Researcher: What surface does this 75-residue minibinder cover on its target, RNA polymerase sigma-70 factor from Pinibacter?

The target sequence, possibly a single domain, is MSNFGDHLILQLIKEGQIEGYRALFARYYKPLCMQAYLLLKNNEDAEDVVQSTFIYLWNNNKFENIQTSLSAYLGTSVRHACLTHLRKSRKEQEGMDDYLTLNASDDHHDVEHMDEVFKKMEGEIEQLPTQCKQIFQLVYFEKKSYQEAADSAGVSINTVKTQLKIAMSRLRAAMKEQ

The starting binder is SLEELKREVKEFIRELKRLLKKTDNRRLKILIIRYIVNMEDFEEEIEDHFDDDDVEAFEIMKNSIKSRIEKLKKQ

The predicted pose of the binder on its target:
């Protein structure tokens, strides 16, 4: 993890500076909402849970004593809040059919936003270093075996495996920068 | 346990990578790549900080990902 940006965010928050909270929100809000959506299957509930989690952590000074990475702490906090939400929703609704109906309405909302997701991911793939991009496309978009990709790129199979790991690592980092 | 969850997450990531190679639909490929990234982030987070609730959270996320992929195959 690591990372220098998270240490600065935590330092600013510890000093009581609003810029720390703005940077925290800018860096983590959307990724956490995506994870919350996987759990809750409802965009409005996902956003509410993430916002409530940030407000709780802020009001209770929970950022002062973090012993893990900020990403792991926030991810764990949001997952806990999501599970609490699901357990409450189950009690209040009494029916599994009502639960499934809520999931159906979120499918319509997701379809309306998929073009933006695809454009962003395609842009990140295009920014990969040239060899990484070539090998990634050969294996995952052109259905080449590792050996076929190695032959086409003029490298070893171990280089293909290494370049695929690099490509995924870069995509992970790029998704966090938004 | 953490080691059992790590093994299950790794296995699910491998499953997503196999689906990525087998799928002809470019939009579905892009979505699967996003899910692989999300699961790799989760894997790193639980390595750094594990909680018993992460087991339940993983199963829900895995089922949600599988359901969403199946819905998009039908479109």
């Amino acid at each position: 993890m690591s990372n220098f940006g998270d240490h600065l965010i935590l330092q600013l928050i510890k000093e009581g500076q609003i810029e720390g909270y703005r940077a925290l929100f800018a860096r983590y809000y959307k990724p956490l909402c995506m994870q919350a959506y996987l759990l809750l299957k409802n965009n409005e509930d996902a956003e509410d849970v993430v916002q409530s989690t940030f407000i709780y952590l802020w009001n209770n000074n929970k950022f002062e004593n973090i012993q893990t990475s900020l990403s792991a702490y926030l991810g764990t906090s949001v997952r806990h809040a999501c599970l609490t939400h699901l357990r409450k929703s189950r009690k209040e609704q009494e029916g599994m059919d009502d639960y499934l109906t809520l999931n159906a309405s979120d499918d319509h909302h997701d379809v309306e936003h998929m073009d933006e997701v695809f454009k962003k991911m395609e842009g990140e793939i295009e920014q990969l270093p040239t060899q990484c991009k070539q090998i990634f496309q050969l294996v995952y978009f052109e259905k080449k075996s590792y050996q076929e990709a190695a032959d086409s790129a003029g490298v070893s199979i171990n280089t293909v495996k290494t370049q695929l790991k690099i490509a995924m690592s870069r995509l992970r980092a790029a998704m966090k920068e938004q | 346990s953490l080691e059992e969850l790590k093994r299950e997450v790794k296995e699910f990531i491998r499953e997503l990578k196999r689906l990525l190679k087998k799928t002809d639909n470019r939009r579905l490929k892009i979505l699967i790549i996003r899910y692989i990234v999300n699961m790799e982030d989760f894997e790193e987070e639980i390595e750094d900080h594990f909680d018993d609730d992460d087991v339940e959270a993983f199963e829900i996320m895995k089922n949600s990902i599988k359901s969403r992929i199946e819905k998009l195959k039908k479109q």

Modeller: A broad, mostly helical surface with hydrophobic patches bordered by charges. All structures and binding effects here are computed, with none measured in a laboratory. Mutations are always in the binder, and the partners they touch are the target's. Each candidate is compared with the template, the best design so far.

Researcher: Binder Asp54, in helix 3, forms a salt bridge with target Arg79. What happens to predicted affinity with Asp54Arg?

Modeller: It falls sharply, and no reliable binding mode emerges. Replacing an attraction with two facing positive charges is the likely cause.

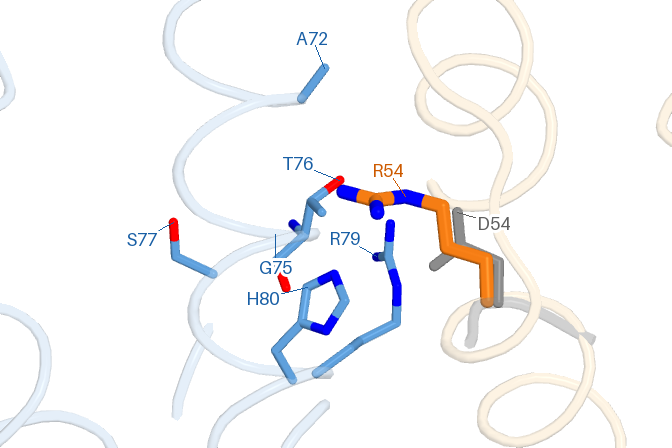
Asp54Arg overlaid on the earlier pose near Arg79 and His80, with the old side chain gray, the new one orange and target residues blue. Dashes in these pictures mark polar contacts in a single prediction; some don't hold up in repeat predictions, and the text doesn't count them.

Researcher: Nearby Ala57 rests against Arg79. Does Ala57Ile retain less predicted affinity than the template?

Modeller: No, it holds much more and becomes the template. Isoleucine reaches His80 and Leu83 as well as Arg79, probably filling space that alanine leaves empty. Binder Asp54 also gains a hydrogen bond to His80.

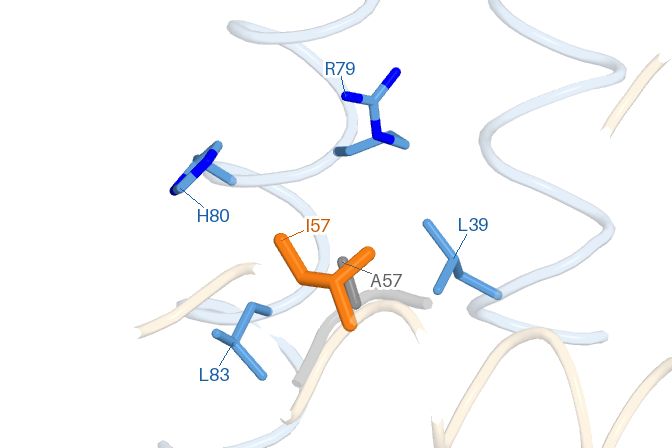
Ala57Ile beside target Leu39, Arg79, His80 and Leu83.

Researcher: Lys21, in helix 1, grazes Lys143. Ile30, in helix 2, sits against Phe118, Met121, Glu122 and Phe141. Does Lys21Arg + Ile30Leu raise, lower or preserve predicted binding?

Modeller: It lowers it greatly. Yet leucine keeps the same partners, while arginine reaches Val139, Tyr140 and Tyr146 and hydrogen-bonds to the Lys144 backbone. These contacts don't explain the loss.

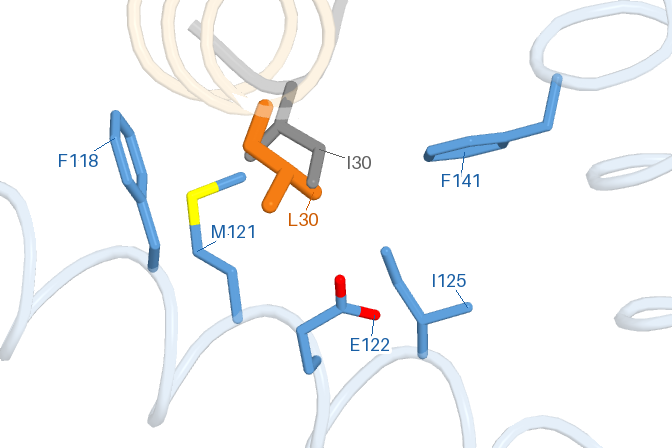
Ile30Leu among target Phe118, Met121, Glu122 and Phe141.

Researcher: Arg26, in helix 2, pairs with Glu122 and touches Phe141, while loop residue Asp51 touches His80. How does modelled affinity respond to Arg26Asn + Asp51Glu?

Modeller: It falls. The Phe141 and His80 contacts survive, but neutral asparagine cannot keep the salt bridge. That may be the cost, though neither mutation is isolated.

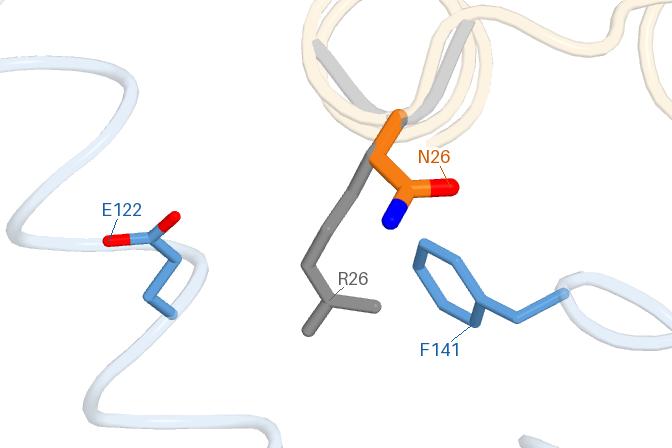
Arg26Asn near target Glu122 and Phe141.

Researcher: Asp24, in the first loop, makes a salt bridge with Lys143. Is Asp24Gln predicted to bind less well?

Modeller: Yes. Glutamine only brushes Lys143, which suggests that the negative charge holds this edge of the interface.

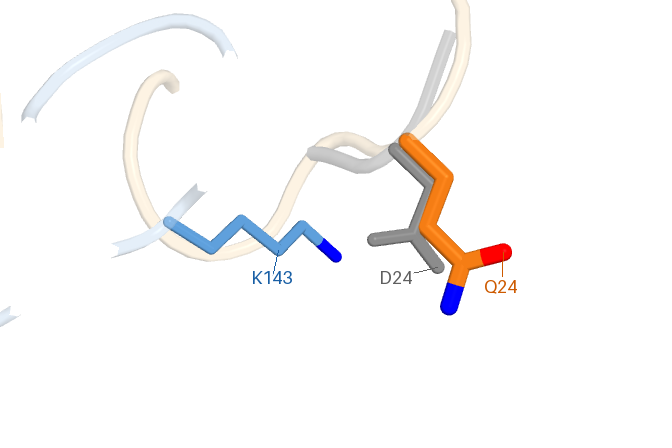
Asp24Gln next to target Lys143.

Researcher: In helix 3, Asp54 hydrogen-bonds to His80, and Met61 contacts Leu39 and Arg79. Does Asp54Ala + Met61Trp strengthen, weaken or preserve predicted binding?

Modeller: It weakens it severely, leaving no dependable pose. Alanine cannot make that hydrogen bond and tryptophan may be too bulky, so either could be responsible.

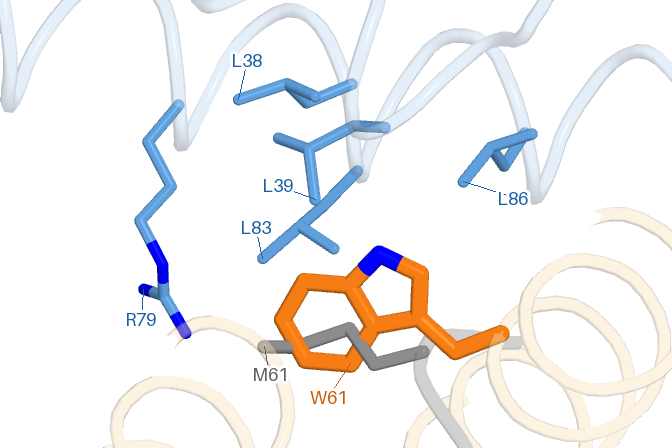
Met61Trp near target Leu38, Leu39 and Arg79.

Researcher: Lys29, in helix 2, touches Phe141 and hydrogen-bonds to the Tyr140 backbone. Ser64, in helix 3, bonds to the Leu38 backbone. What happens to computed affinity with Lys29Trp + Ser64Asp?

Modeller: It falls. Tryptophan meets Phe136, Tyr140 and Leu171, and aspartate pairs with Lys41. However, both backbone bonds vanish, as does binder Asp24's salt bridge, and the new contacts apparently don't compensate.

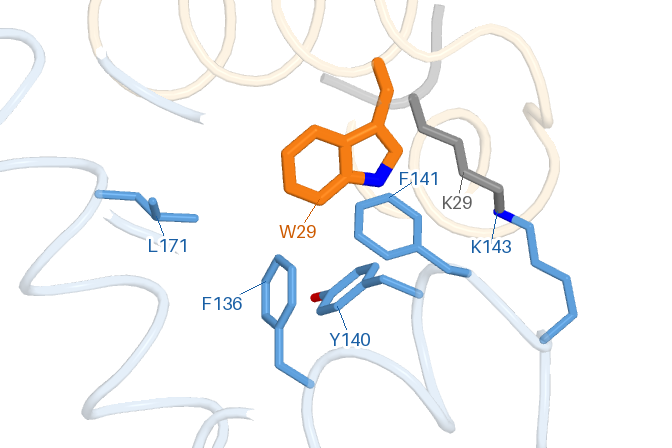
Lys29Trp among target Phe136, Tyr140, Phe141 and Leu171.

Researcher: Ile33, in helix 2, nestles among Met121, Phe136, Phe141 and Met168, and Met61 still touches Leu39 and Arg79. Does Ile33Tyr + Met61Trp retain less predicted affinity?

Modeller: Yes, far less, with no convincing complex. Either large ring could crowd its site. Both candidates with Met61Trp lose their pose, but each carries another mutation too.

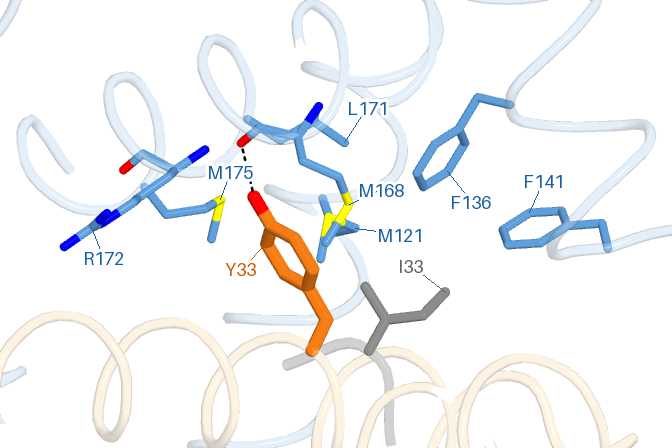
Ile33Tyr among target Met121, Phe136, Phe141 and Met168.

Researcher: Lys21 grazes Lys143, while Arg68, in helix 3, pairs with Asp110 and touches Met114. Does Lys21Arg + Arg68Met raise, lower or preserve modelled binding?

Modeller: It raises it, and both mutations enter the template. Arginine only skims Val139, Lys143 and Lys144. Methionine gives up the salt bridge but lies against Lys41, Asp110, His113 and Met114. That wider packing may help, though the credit cannot be divided.

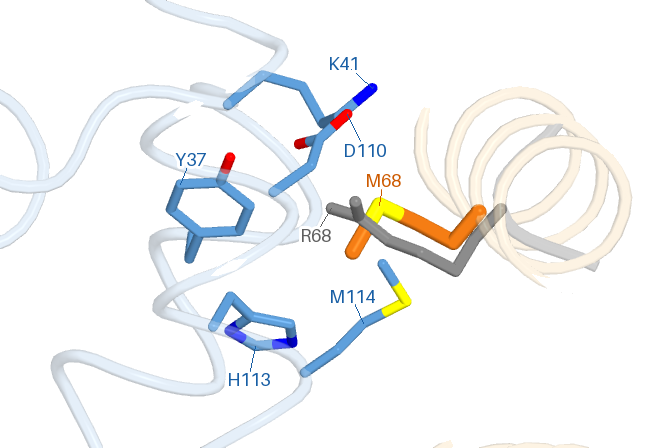
Arg68Met near target Lys41, Asp110, His113 and Met114.

Researcher: Phe42, in helix 2, leans on Arg79, and Met68 has the partners you just named. What happens to predicted affinity with Phe42Leu + Met68Ile?

Modeller: It drops steeply, and no trustworthy pose remains. Losing the ring against Arg79 could matter, as could exchanging flexible methionine for a shorter, branched chain.

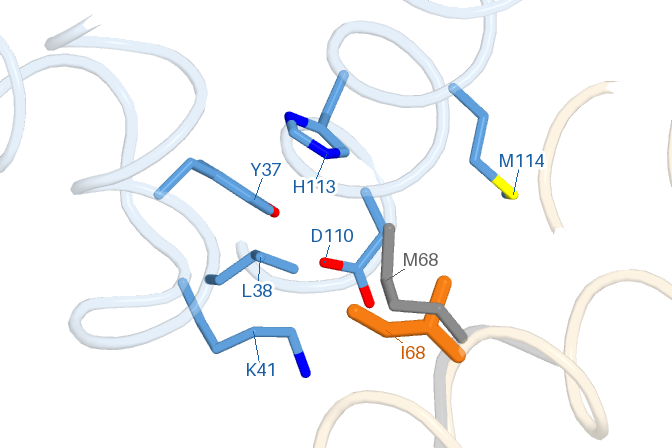
Met68Ile overlaid on the earlier pose near target Lys41, Asp110, His113 and Met114.

Researcher: Ile33 now contacts Met121, Phe136 and Met168. Does Ile33Met leave less predicted affinity?

Modeller: Yes, much less. Methionine keeps Met121 and Phe136 and trades Met168 for Phe141, while binder Met68 loses His113 and Met114. This patch seems to need isoleucine's compact shape as well as its hydrophobicity.

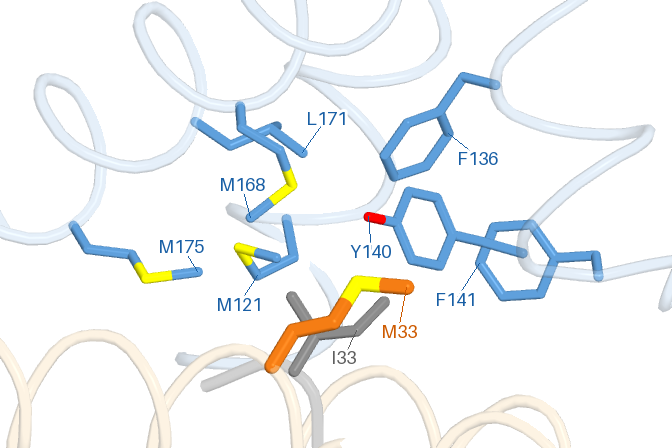
Ile33Met among target Met121, Phe136, Phe141 and Met168.

Researcher: Met68 lies against Lys41, Asp110, His113 and Met114. Does Met68Phe increase, reduce or preserve computed binding?

Modeller: It reduces it. The ring adds Tyr37 and Leu38 but loses His113. A flexible chain may follow this partly charged surface better, although the contacts give no clear answer.

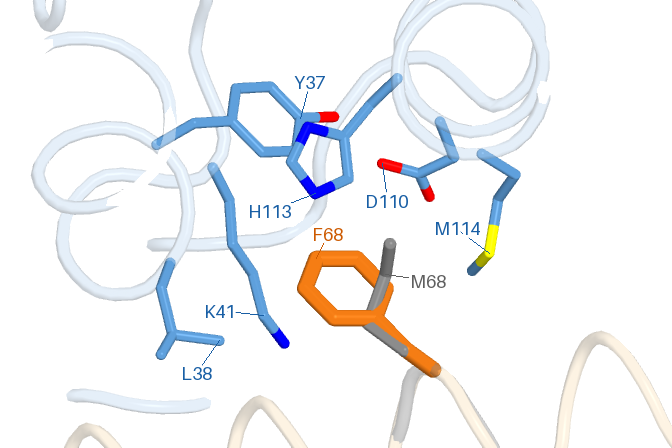
Met68Phe near target Tyr37, Leu38, Lys41, Asp110 and Met114.

Researcher: In helix 2, Val37 touches Arg172 and Met175, and Asp48 touches Thr68. Where does predicted affinity go with Val37Leu + Asp48Gln?

Modeller: It rises, giving a new template. Leucine contacts Met121, Met168, Leu171 and Arg172, while glutamine stays on Thr68. Longer reach into the hydrophobic patch is a plausible reason, but glutamine may contribute too.

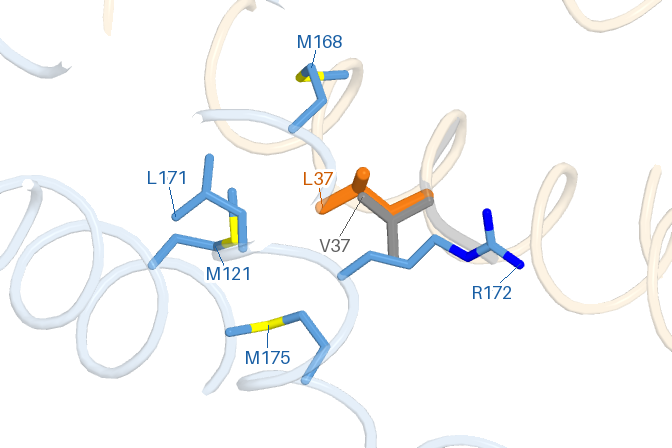
Val37Leu among target Met121, Met168, Leu171, Arg172 and Met175.

Researcher: Loop residue Asp51 rests on His80. Is Asp51Ser expected to retain less affinity?

Modeller: Yes, it retains less. Serine hardly reaches His80, so aspartate's length or charge probably matters here.

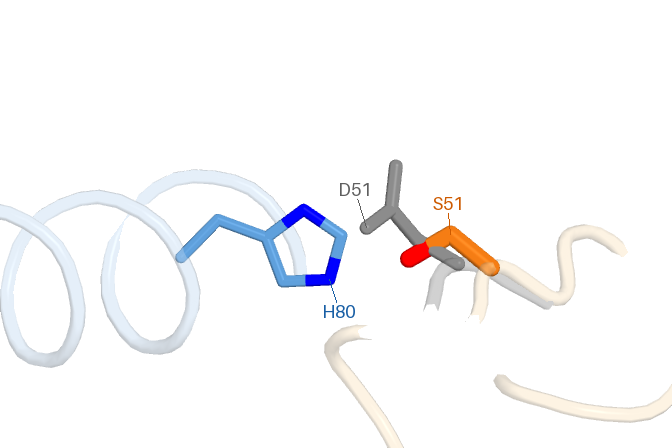
Asp51Ser beside target His80.

Researcher: Ile30 contacts Phe118, Met121, Glu122 and Phe141, and Ser64 bonds to the Leu38 backbone. Does Ile30Leu + Ser64Asn raise, lower or preserve predicted binding?

Modeller: It roughly preserves it, so the template stays. Leucine loses Met121, while asparagine bonds to the backbones of Leu38 and Leu39 and touches Lys41. The effects may cancel, or both may be small.

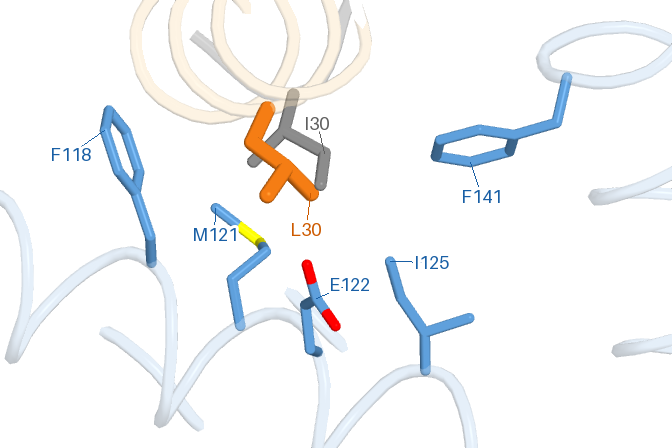
Ile30Leu near target Phe118, Met121, Glu122 and Phe141.

Researcher: Lys17, in helix 1, has no lasting target contact, and Ser64 has its bond to Leu38. What happens to modelled affinity with Lys17Glu + Ser64Asn?

Modeller: It holds about steady, and neither mutation is kept. Glutamate also finds no stable partner, and asparagine again makes both backbone bonds. The extra bond seems to add little.

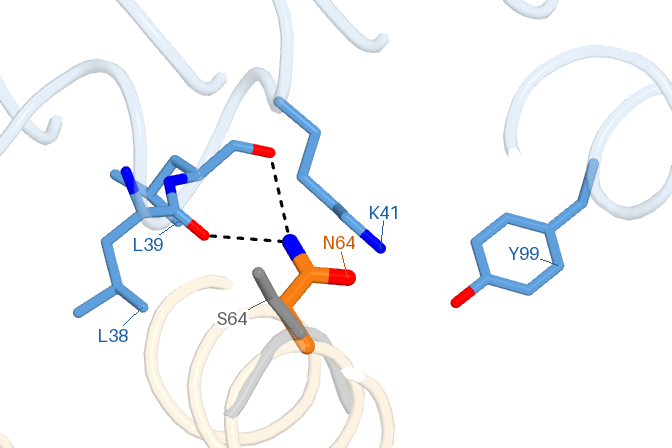
Ser64Asn beside target Leu38, Leu39 and Lys41.

Researcher: Arg34, in helix 2, lies against Val117, Met121 and Met175, and Ser64 still bonds to Leu38. Does Arg34Leu + Ser64Asn retain less predicted affinity?

Modeller: No, it holds more, and both mutations are kept. Leucine contacts Val117, Phe118 and Met121, and asparagine repeats its two bonds. Since the other Ser64Asn candidates change little, removing a charge from this hydrophobic patch is the likelier cause, though Arg34Leu never appears alone.

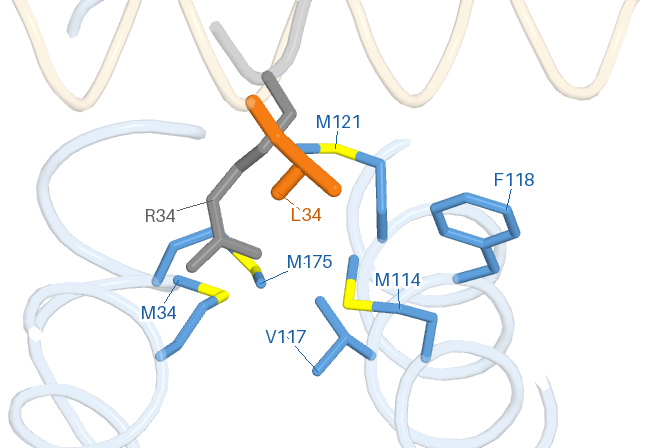
Arg34Leu among target Val117, Phe118, Met121 and Met175.

Researcher: Which design is best overall?

Modeller: That last candidate, carrying Lys21Arg + Arg34Leu + Val37Leu + Asp48Gln + Ala57Ile + Ser64Asn + Arg68Met. It is predicted to bind far better than the start, with a confidently modelled interface.

Its sequence is SLEELKREVKEFIRELKRLLRKTDNRRLKILIILYILNMEDFEEEIEQHFDDDDVEIFEIMKNNIKSMIEKLKKQ

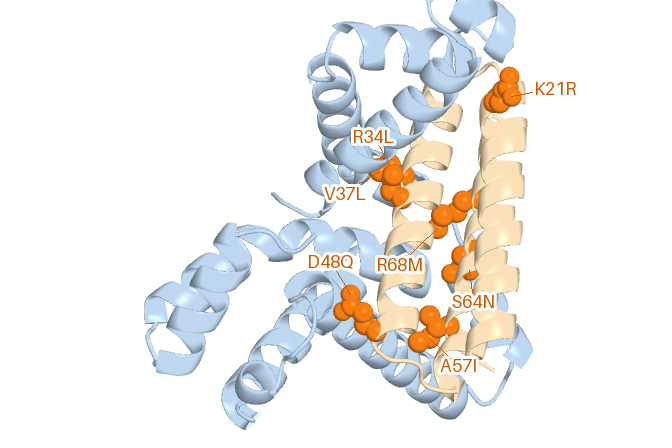
The final complex, with the target pale blue, the binder pale orange and side chains that differ from the start as orange spheres.

Researcher: What does this target want from a binder?

Modeller: The predictions favor aliphatic side chains on two patches. In binder helix 2, Ile30, Ile33, Leu34 and Leu37 cover the surface running from target Phe118 and Met121 to Phe141 and Leu171. In helix 3, Ile57, the clearest single gain, joins Ile60 and Met61 over target Leu39 and its neighbors.

Around those patches, they favor polar partners: binder Asp24 for target Lys143, Arg26 for Glu122, and Asp51 and Asp54 for His80. Binder Lys29 and Asn64 hydrogen-bond to the target backbone. Methionine is preferred to phenylalanine at binder position 68, though it has no firm contact in the final model.

They argue against a positive charge at binder position 54, methionine at 33, glutamine at 24 and serine at 51. Large rings at 29, 33 and 61 also look risky, although that evidence comes only from paired mutations.